# Substitutions in a nanobody against an ACT domain-containing protein

The target was an ACT domain-containing protein from the PVC group.

Target sequence: MGSTLFFLYEDRPGVIGAIGRLLADAHINIEDMRNPHDRETNRSLAILKVNQQVSTEVMERIRTEITARAAFYIKF

Starting nanobody, numbered sequentially along the chain: EVQLVESGGGLVQAGESLRLSCAASGSKFEYYETGWYRQPPGKQREGVAAIIFMNLLVYAESVKGRFAISKANAKNTVYLQMNSLRPEDTAVYYCKVDTDNDAYWGQGTQVTVSS

Predicted starting complex, target first:
Amino acid sequence: MGSTLFFLYEDRPGVIGAIGRLLADAHINIEDMRNPHDRETNRSLAILKVNQQVSTEVMERIRTEITARAAFYIKF
Amino acid sequence: EVQLVESGGGLVQAGESLRLSCAASGSKFEYYETGWYRQPPGKQREGVAAIIFMNLLVYAESVKGRFAISKANAKNTVYLQMNSLRPEDTAVYYCKVDTDNDAYWGQGTQVTVSS
């Protein structure tokens, strides 16, 4: 079915673009996205609902590419 | 480097409860993002619950209302309370801690739920 992906990162330009490119390279479509920002820590959370299950390998590639502070995923 | 030690797994009957614990080394535990994954027999590892983005609690739909994640910063420990256990909850449960730019995994603890 699908998954919800969570990436916590230091807020900066280009992060959402990188996530999108890496998901596209894996042929994964983003069905919904939210991107709350915490001004006190200057961190943002990318919450992405995607149309298939995502492997730990794909999650780690994205985490590394965007230098995420945390990554988590669940199936829905 | 962070070292993680899980405990609390075991064999239980459907409907019963277990509480998993994951003790972490390190002095910055309150700033770490924490979570639990599980790997059912013959299946891919899947996320169960996490505390992220300060205090946002995230749960897999299949465990929502039955499982509760919490952490005790003074004890460097994250917990997973598992209530109303079902046979499909059978898996090796792993804690995970995210620090700065690294992720650390526990060795896993087996939870087996018989009908």

All structures and binding effects were computed rather than measured.

## Asp102 to Glu

Binder Asp102, in CDR3, made a backbone hydrogen bond to Arg63 in a target helix. With Glu in its place, the binder was predicted to hold the target about as firmly, and the starting design was retained. The hydrogen bond persisted, and a backbone contact would plausibly be indifferent to a slightly longer side chain.

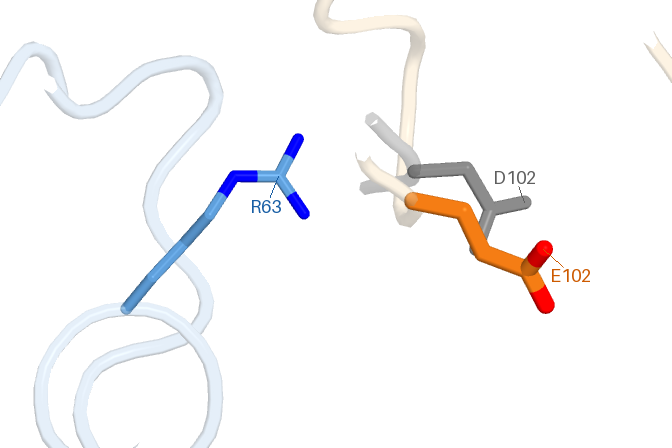
Asp102 to Glu near target Arg63, with the old side chain gray, the new one orange and target residues blue. Only one of the repeated predictions is pictured each time, with dashes for its possible hydrogen bonds; the description keeps to bonds found in a majority of the models.

## Phe53 to Ser

Binder Phe53, in CDR2, lay against target Leu8, Pro36, His37, Asp38, Ser44 and Leu45. Carrying Ser instead, the binder was predicted to bind more readily, and this mutant became the best design so far. Ser53 touched only Leu8, while binder Asp98 gained a hydrogen bond to the backbone of target Ala71. Despite its broad contact, the ring may have kept the binder from seating well.

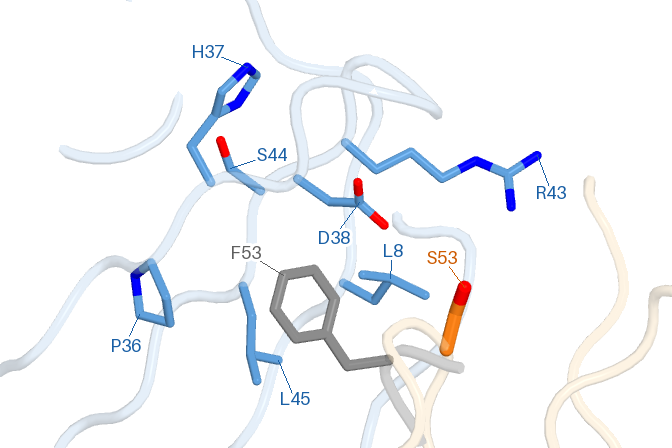
Phe53 to Ser, with target Leu8, Pro36, His37, Asp38 and Leu45.

## Ala103 to His

Binder Ala103, in CDR3, only grazed Glu60 and Arg63 on the target helix. Swapping in His left a weaker predicted binder, and Ala was kept. His103 rested against Glu60 and hydrogen-bonded to it, but binder Asp98 lost its bond to target Ala71. The larger side chain may have displaced CDR3 at a cost that the new bond did not repay.

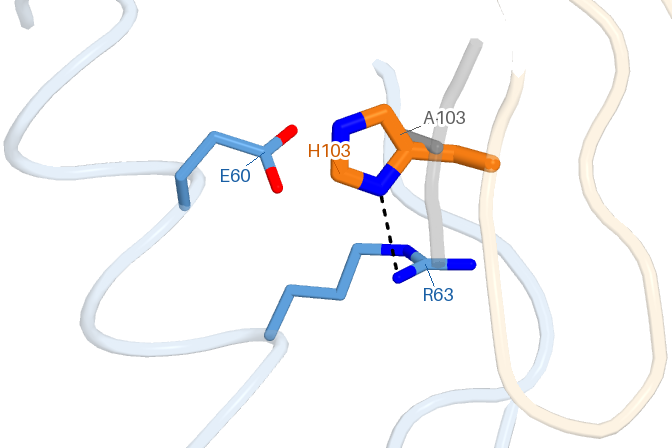
Ala103 to His beside target Glu60 and Arg63.

## Ser53 to Gly

Binder Ser53 sat against Leu8 on a target strand. Here Gly raised predicted binding, and the substitution was carried forward. Gly53 scarcely reached Leu8, and binder Glu33 lost contact with that residue too. Added contact therefore did not explain the gain; minimal bulk, or the backbone freedom of glycine, may have suited this part of CDR2.

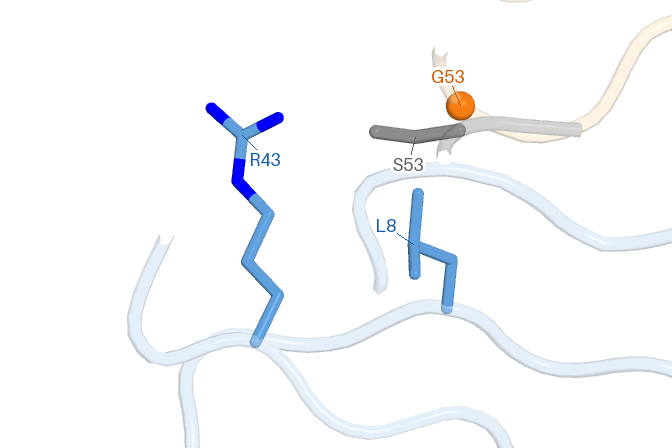
Ser53 to Gly near target Leu8 and Arg43.

## Asn101 to Tyr

Binder Asn101, in CDR3, formed a backbone hydrogen bond to target Arg63. Its replacement with Tyr was roughly neutral for predicted binding and was not adopted. Tyr101 merely brushed Arg63, while binder Glu33 gained a salt bridge with target Arg69. The lost and gained interactions may have offset each other.

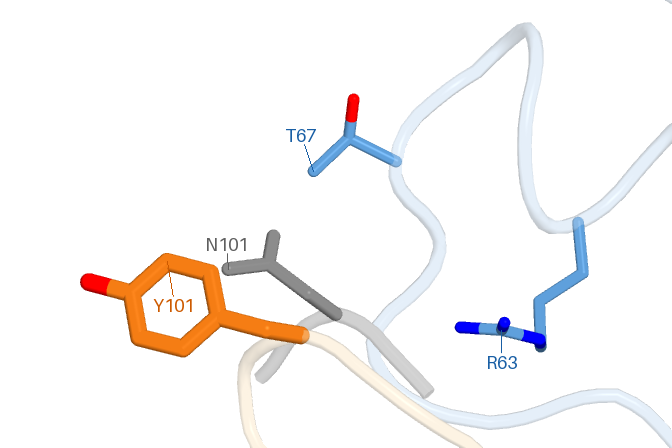
Asn101 to Tyr, with target Arg63 and Thr67.

## Tyr59 to Phe

Binder Tyr59, in CDR2, had only marginal contact with target Ile74. With Phe there, the modelled binder held the target about as firmly, so Tyr stayed. The contact remained marginal, suggesting that the hydroxyl group contributed little to the interface.

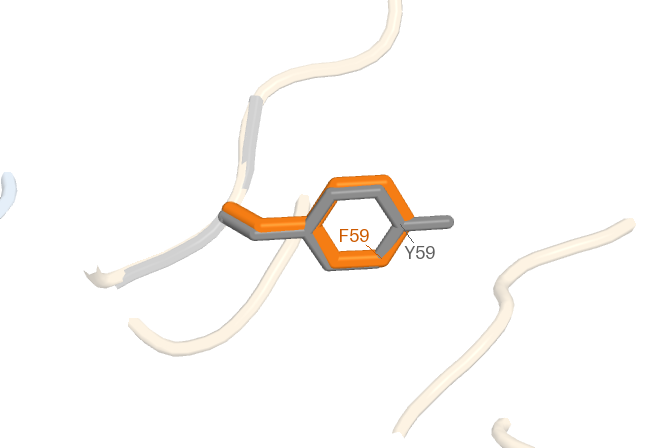
Tyr59 to Phe, with no target residue close enough to be drawn.

## Ala50 to Ile

Binder Ala50, in CDR2, lay against Phe72 on a target strand. Bearing Ile, the binder was expected to bind far less readily, and the mutant was dropped. No reliable binding arrangement emerged, so its contacts could not be assessed. The space beside the Phe72 ring probably accommodated a methyl group but not a larger, branched side chain.

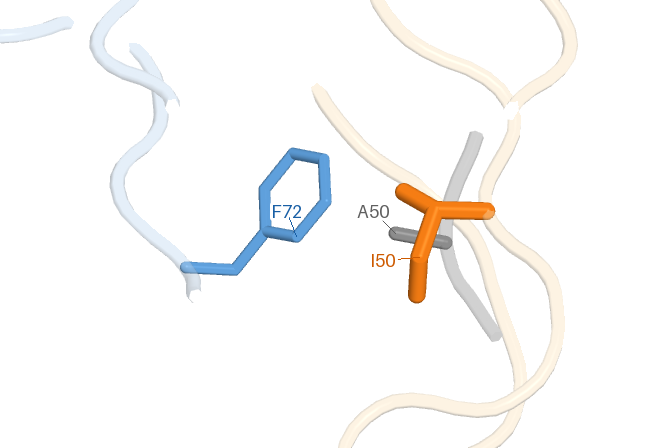
Ala50 to Ile next to target Phe72.

## Val58 to His

Binder Val58, in CDR2, contacted a hydrophobic patch formed by target Phe6, Phe72 and Ile74. Introducing His gave a much weaker predicted binder, and Val was retained. The mutant could not be placed on the target with confidence. A bulkier, polar ring was probably a poor match for the patch in both shape and chemistry.

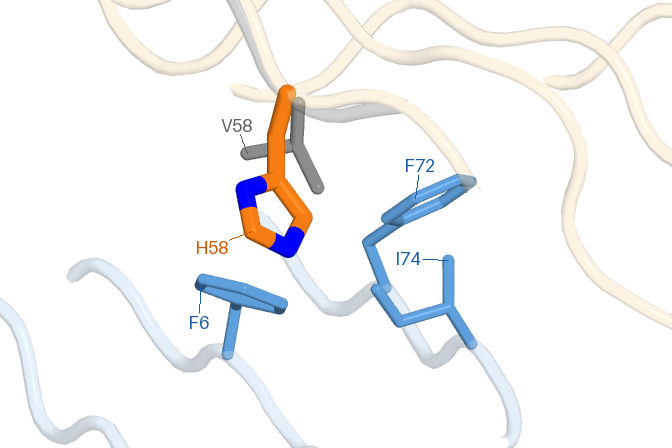
Val58 to His, overlaid on the earlier design's pose, with target Phe6, Phe72 and Ile74.

## Glu33 to Gln

Binder Glu33, in CDR1, rested against Ala70 on a target strand. Here Gln kept predicted binding about steady, and the best design so far was unchanged. Gln33 contacted target Leu8 as well as Ala70. Because Gln has nearly the same shape as Glu, the result suggested that the negative charge offered little net benefit.

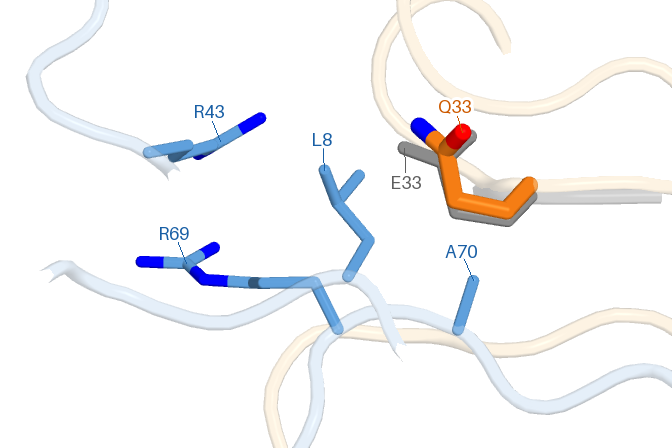
Glu33 to Gln among target Leu8, Arg43, Arg69 and Ala70.

## Val58 to Phe

Binder Val58, seated against target Phe6, Phe72 and Ile74, was next replaced with Phe. The substitution was a large loss for predicted binding and was rejected. Phe58 kept target Phe6 but exchanged Phe72 and Ile74 for Leu45 and Ile47.

Elsewhere, binder Glu33 gained contact with target Leu8 and a salt bridge with Arg69, and binder Met54 reached target Asp38. However, binder Asp98, Ala103 and Trp105 lost their respective contacts with target Ala71, Arg63 and Thr56. These scattered changes suggested that the ring had shifted the whole binder. Taken with the His mutant, this pointed to a size limit that hydrophobicity could not overcome.

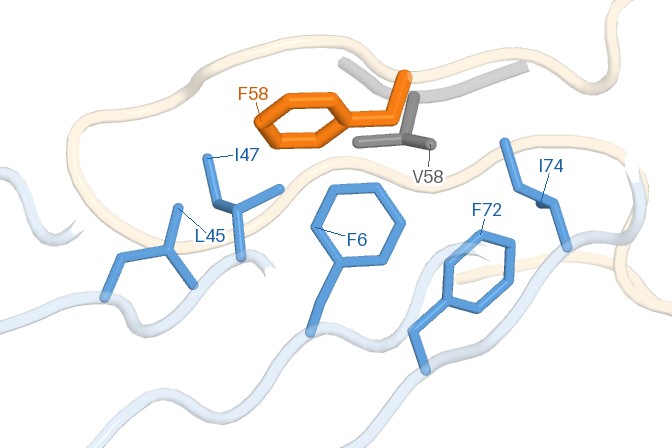
Val58 to Phe, with target Phe6, Leu45, Ile47, Phe72 and Ile74.

## Lys96 to Trp

Binder Lys96, in CDR3, hydrogen-bonded to the backbone of target Ala71. With Trp, the binder was predicted to hold the target far less firmly, so Lys remained. The modelled complex was too uncertain to interpret. A slender, flexible lysine can reach a backbone carbonyl, whereas the rigid indole probably lost that bond and crowded the target strand.

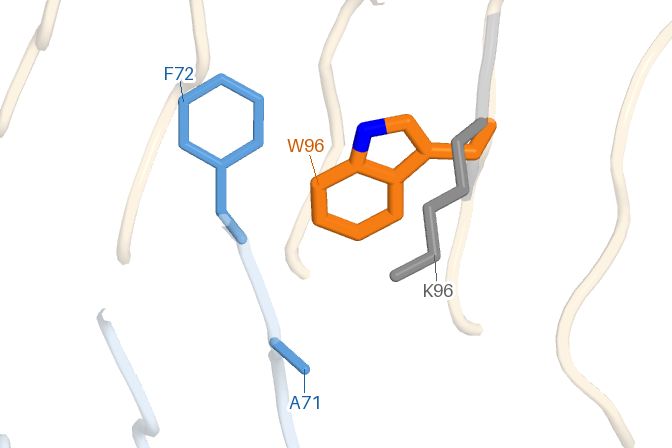
Lys96 to Trp, overlaid on the earlier design's pose, with target Ala71 and Phe72.

## Gly53 to Arg

Binder Gly53 was only just in contact with target Leu8. Given Arg at this position, the binder was predicted to bind much less readily, and Gly was kept. Arg53 lay against target Leu8 and Leu45, and binder Glu33 regained contact with Leu8. Placing a charged group near the leucines may have been costly, but the results with Phe, Ser and Gly suggested a broader preference for the smallest residue.

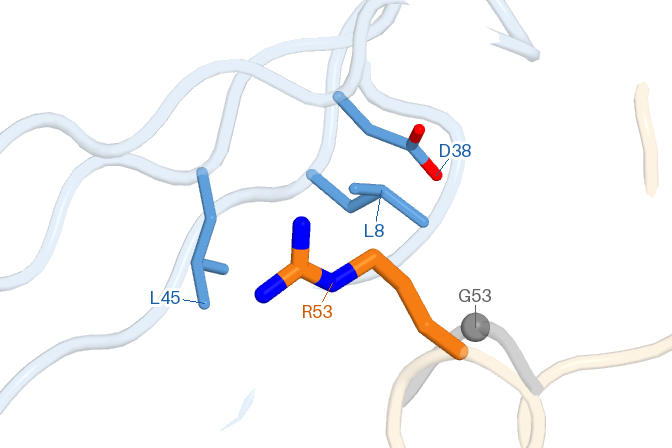
Gly53 to Arg near target Leu8, Asp38 and Leu45.

## Ala50 to Asp

Binder Ala50, which faced target Phe72, was replaced with Asp. The swap left a far weaker predicted binder and was not carried forward. No dependable placement on the target was found. Burying a carboxylate against an aromatic ring was probably unfavorable, and the similar outcome with Ile implied that added bulk was also a problem.

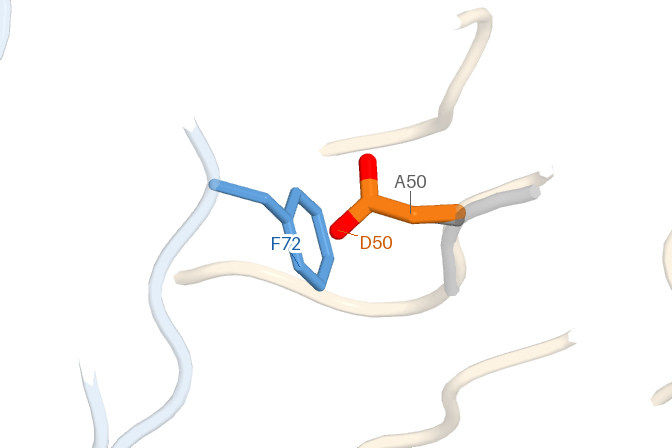
Ala50 to Asp, overlaid on the earlier design's pose, with target Phe72.

## Glu33 to Leu

Binder Glu33, still in contact with target Ala70, was changed to Leu. Here the substitution raised predicted binding, making this mutant the best design so far. Leu33 touched target Phe72 as well as Ala70, and neighboring binder Tyr32 came to rest against target Leu8, Arg43 and Arg69. A nonpolar side chain probably suited the Ala70 and Phe72 surface better than Glu or Gln, and may have helped CDR1 settle closer.

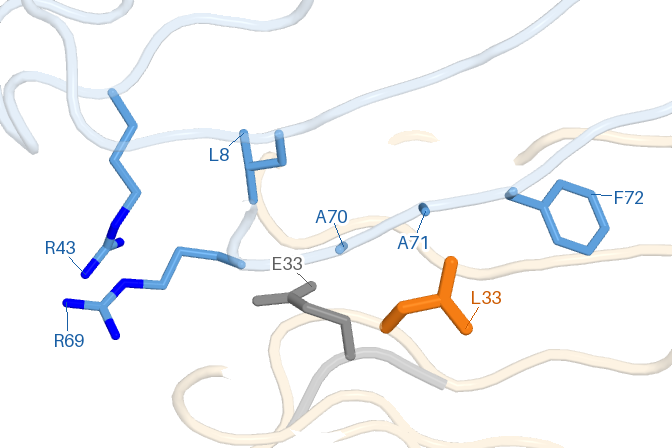
Glu33 to Leu, with target Leu8, Arg43, Arg69, Ala70 and Phe72.

## Tyr32 to Asp

Binder Tyr32, in CDR1, contacted target Leu8, Arg43 and Arg69 and hydrogen-bonded to Arg43. Its replacement with Asp was about neutral for predicted binding, and Tyr was retained. Asp32 formed salt bridges with both arginines and stayed against Arg69, but no longer reached Leu8. Binder Asn101 gained contact with target Thr67 and lost a hydrogen bond to Arg69. Charge pairing apparently made up for the lost aromatic contact without exceeding it.

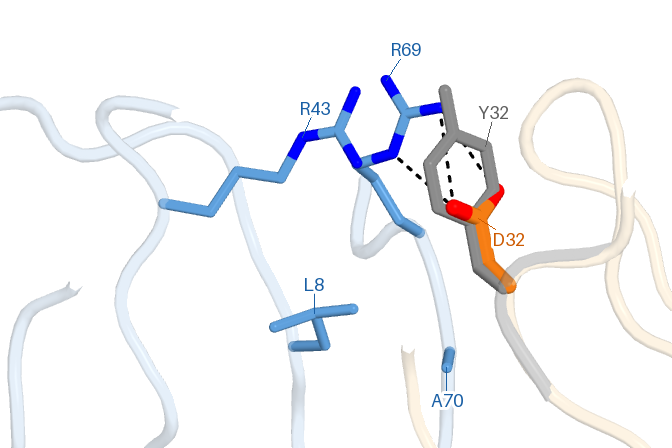
Tyr32 to Asp among target Leu8, Arg43, Arg69 and Ala70.

## Asn101 to Tyr in the Leu33 background

Binder Asn101 now hydrogen-bonded to target Arg69, in addition to its backbone bond to Arg63. With Tyr, the binder was predicted to hold the target about as firmly, and Asn stayed. Tyr101 preserved both bonds and lay along target Thr67, Ala68 and Arg69. The extra contact brought no clear benefit, perhaps because this site, beside a target loop, was fairly exposed to solvent.

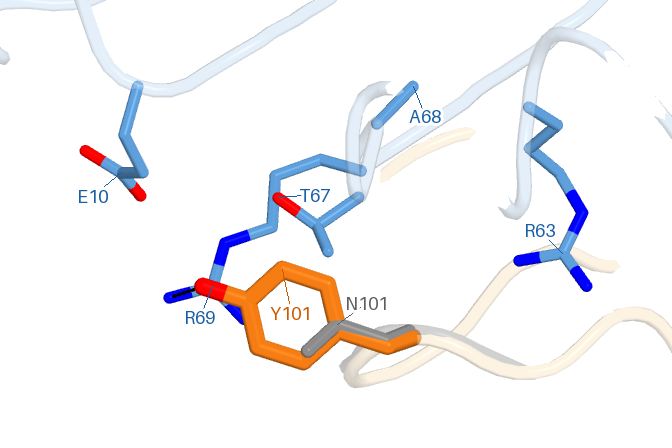
Asn101 to Tyr, with target Arg63, Thr67, Ala68 and Arg69.

## Leu33 to Phe

Binder Leu33 sat against target Ala70 and Phe72. Carrying Phe instead, the binder was expected to bind less readily, so Leu was kept. Phe33 touched the same residues, and binder Ile52 gained contact with target Phe72. The contacts did not explain the decline, although the larger, rigid ring may have fitted less comfortably than Leu.

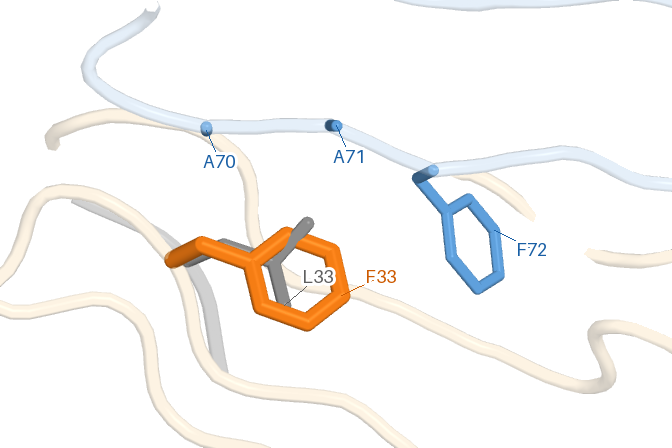
Leu33 to Phe beside target Ala70, Ala71 and Phe72.

## Ile52 to Tyr

Binder Ile52, in CDR2, lay against Phe6 and Leu8 on a target strand. Substituting Tyr produced a much weaker predicted binder, and Ile was retained. The mutant had no trustworthy bound arrangement. The long aromatic side chain and its hydroxyl probably could not be accommodated where the compact, nonpolar Ile had fitted.

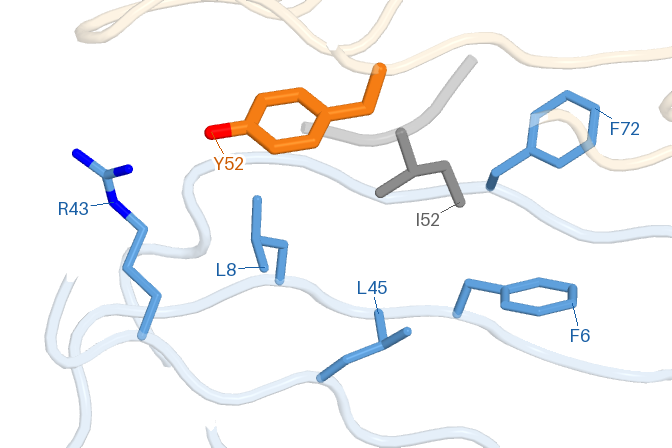
Ile52 to Tyr, overlaid on the earlier design's pose, with target Phe6, Leu8, Arg43, Leu45 and Phe72.

## Final design and preferences of the target

The best design overall combined Phe53 to Gly, reached through Ser, with Glu33 to Leu. It was predicted to bind far better than the starting design, and its interface was modelled with confidence.

Final sequence: EVQLVESGGGLVQAGESLRLSCAASGSKFEYYLTGWYRQPPGKQREGVAAIIGMNLLVYAESVKGRFAISKANAKNTVYLQMNSLRPEDTAVYYCKVDTDNDAYWGQGTQVTVSS

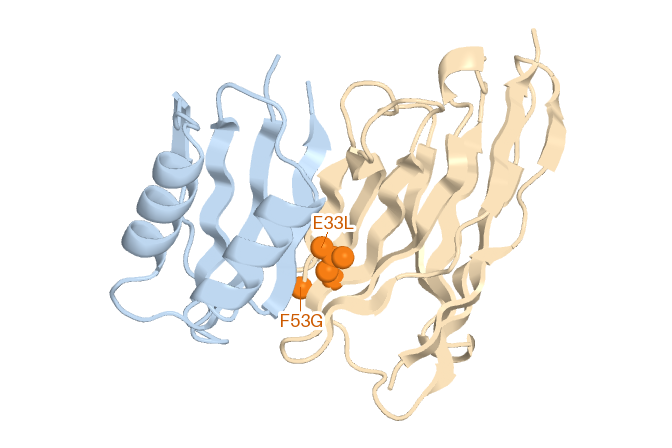
The final complex, with the target pale blue, the binder pale orange and the side chains that differ from the start as orange spheres.

The predictions favored compact, nonpolar side chains against the target's strands: binder Leu33 on Ala70 and Phe72, Ala50 on Phe72, Ile52 on Phe6 and Leu8, and Val58 on Phe6, Phe72 and Ile74. Nearby position 53 did best with no side chain.

Polar contacts bordered this core. Binder Lys96 and Asp98 hydrogen-bonded to the backbone of target Ala71, Asp100 paired with Arg69, and Asn101 bonded to Arg63 and Arg69. In the framework, binder Arg45 and Gly47 made backbone hydrogen bonds with target Tyr73, Glu46 paired with Lys75, and Tyr37, Ala60 and Trp105 added nonpolar contact. Of these positions, only 96 and 101 were varied.

Binder position 32, facing target Arg43 and Arg69, accepted either an aromatic or an acidic residue, and positions 59, 101 and 102 tolerated the substitutions tried. The predictions argued against extra bulk at binder positions 50, 52, 53, 58, 96 and 103, an aromatic ring at 33, and charge at 50 or 53. Overall, they favored a close fit to the hydrophobic strand surface over larger side chains that merely touched more of the target.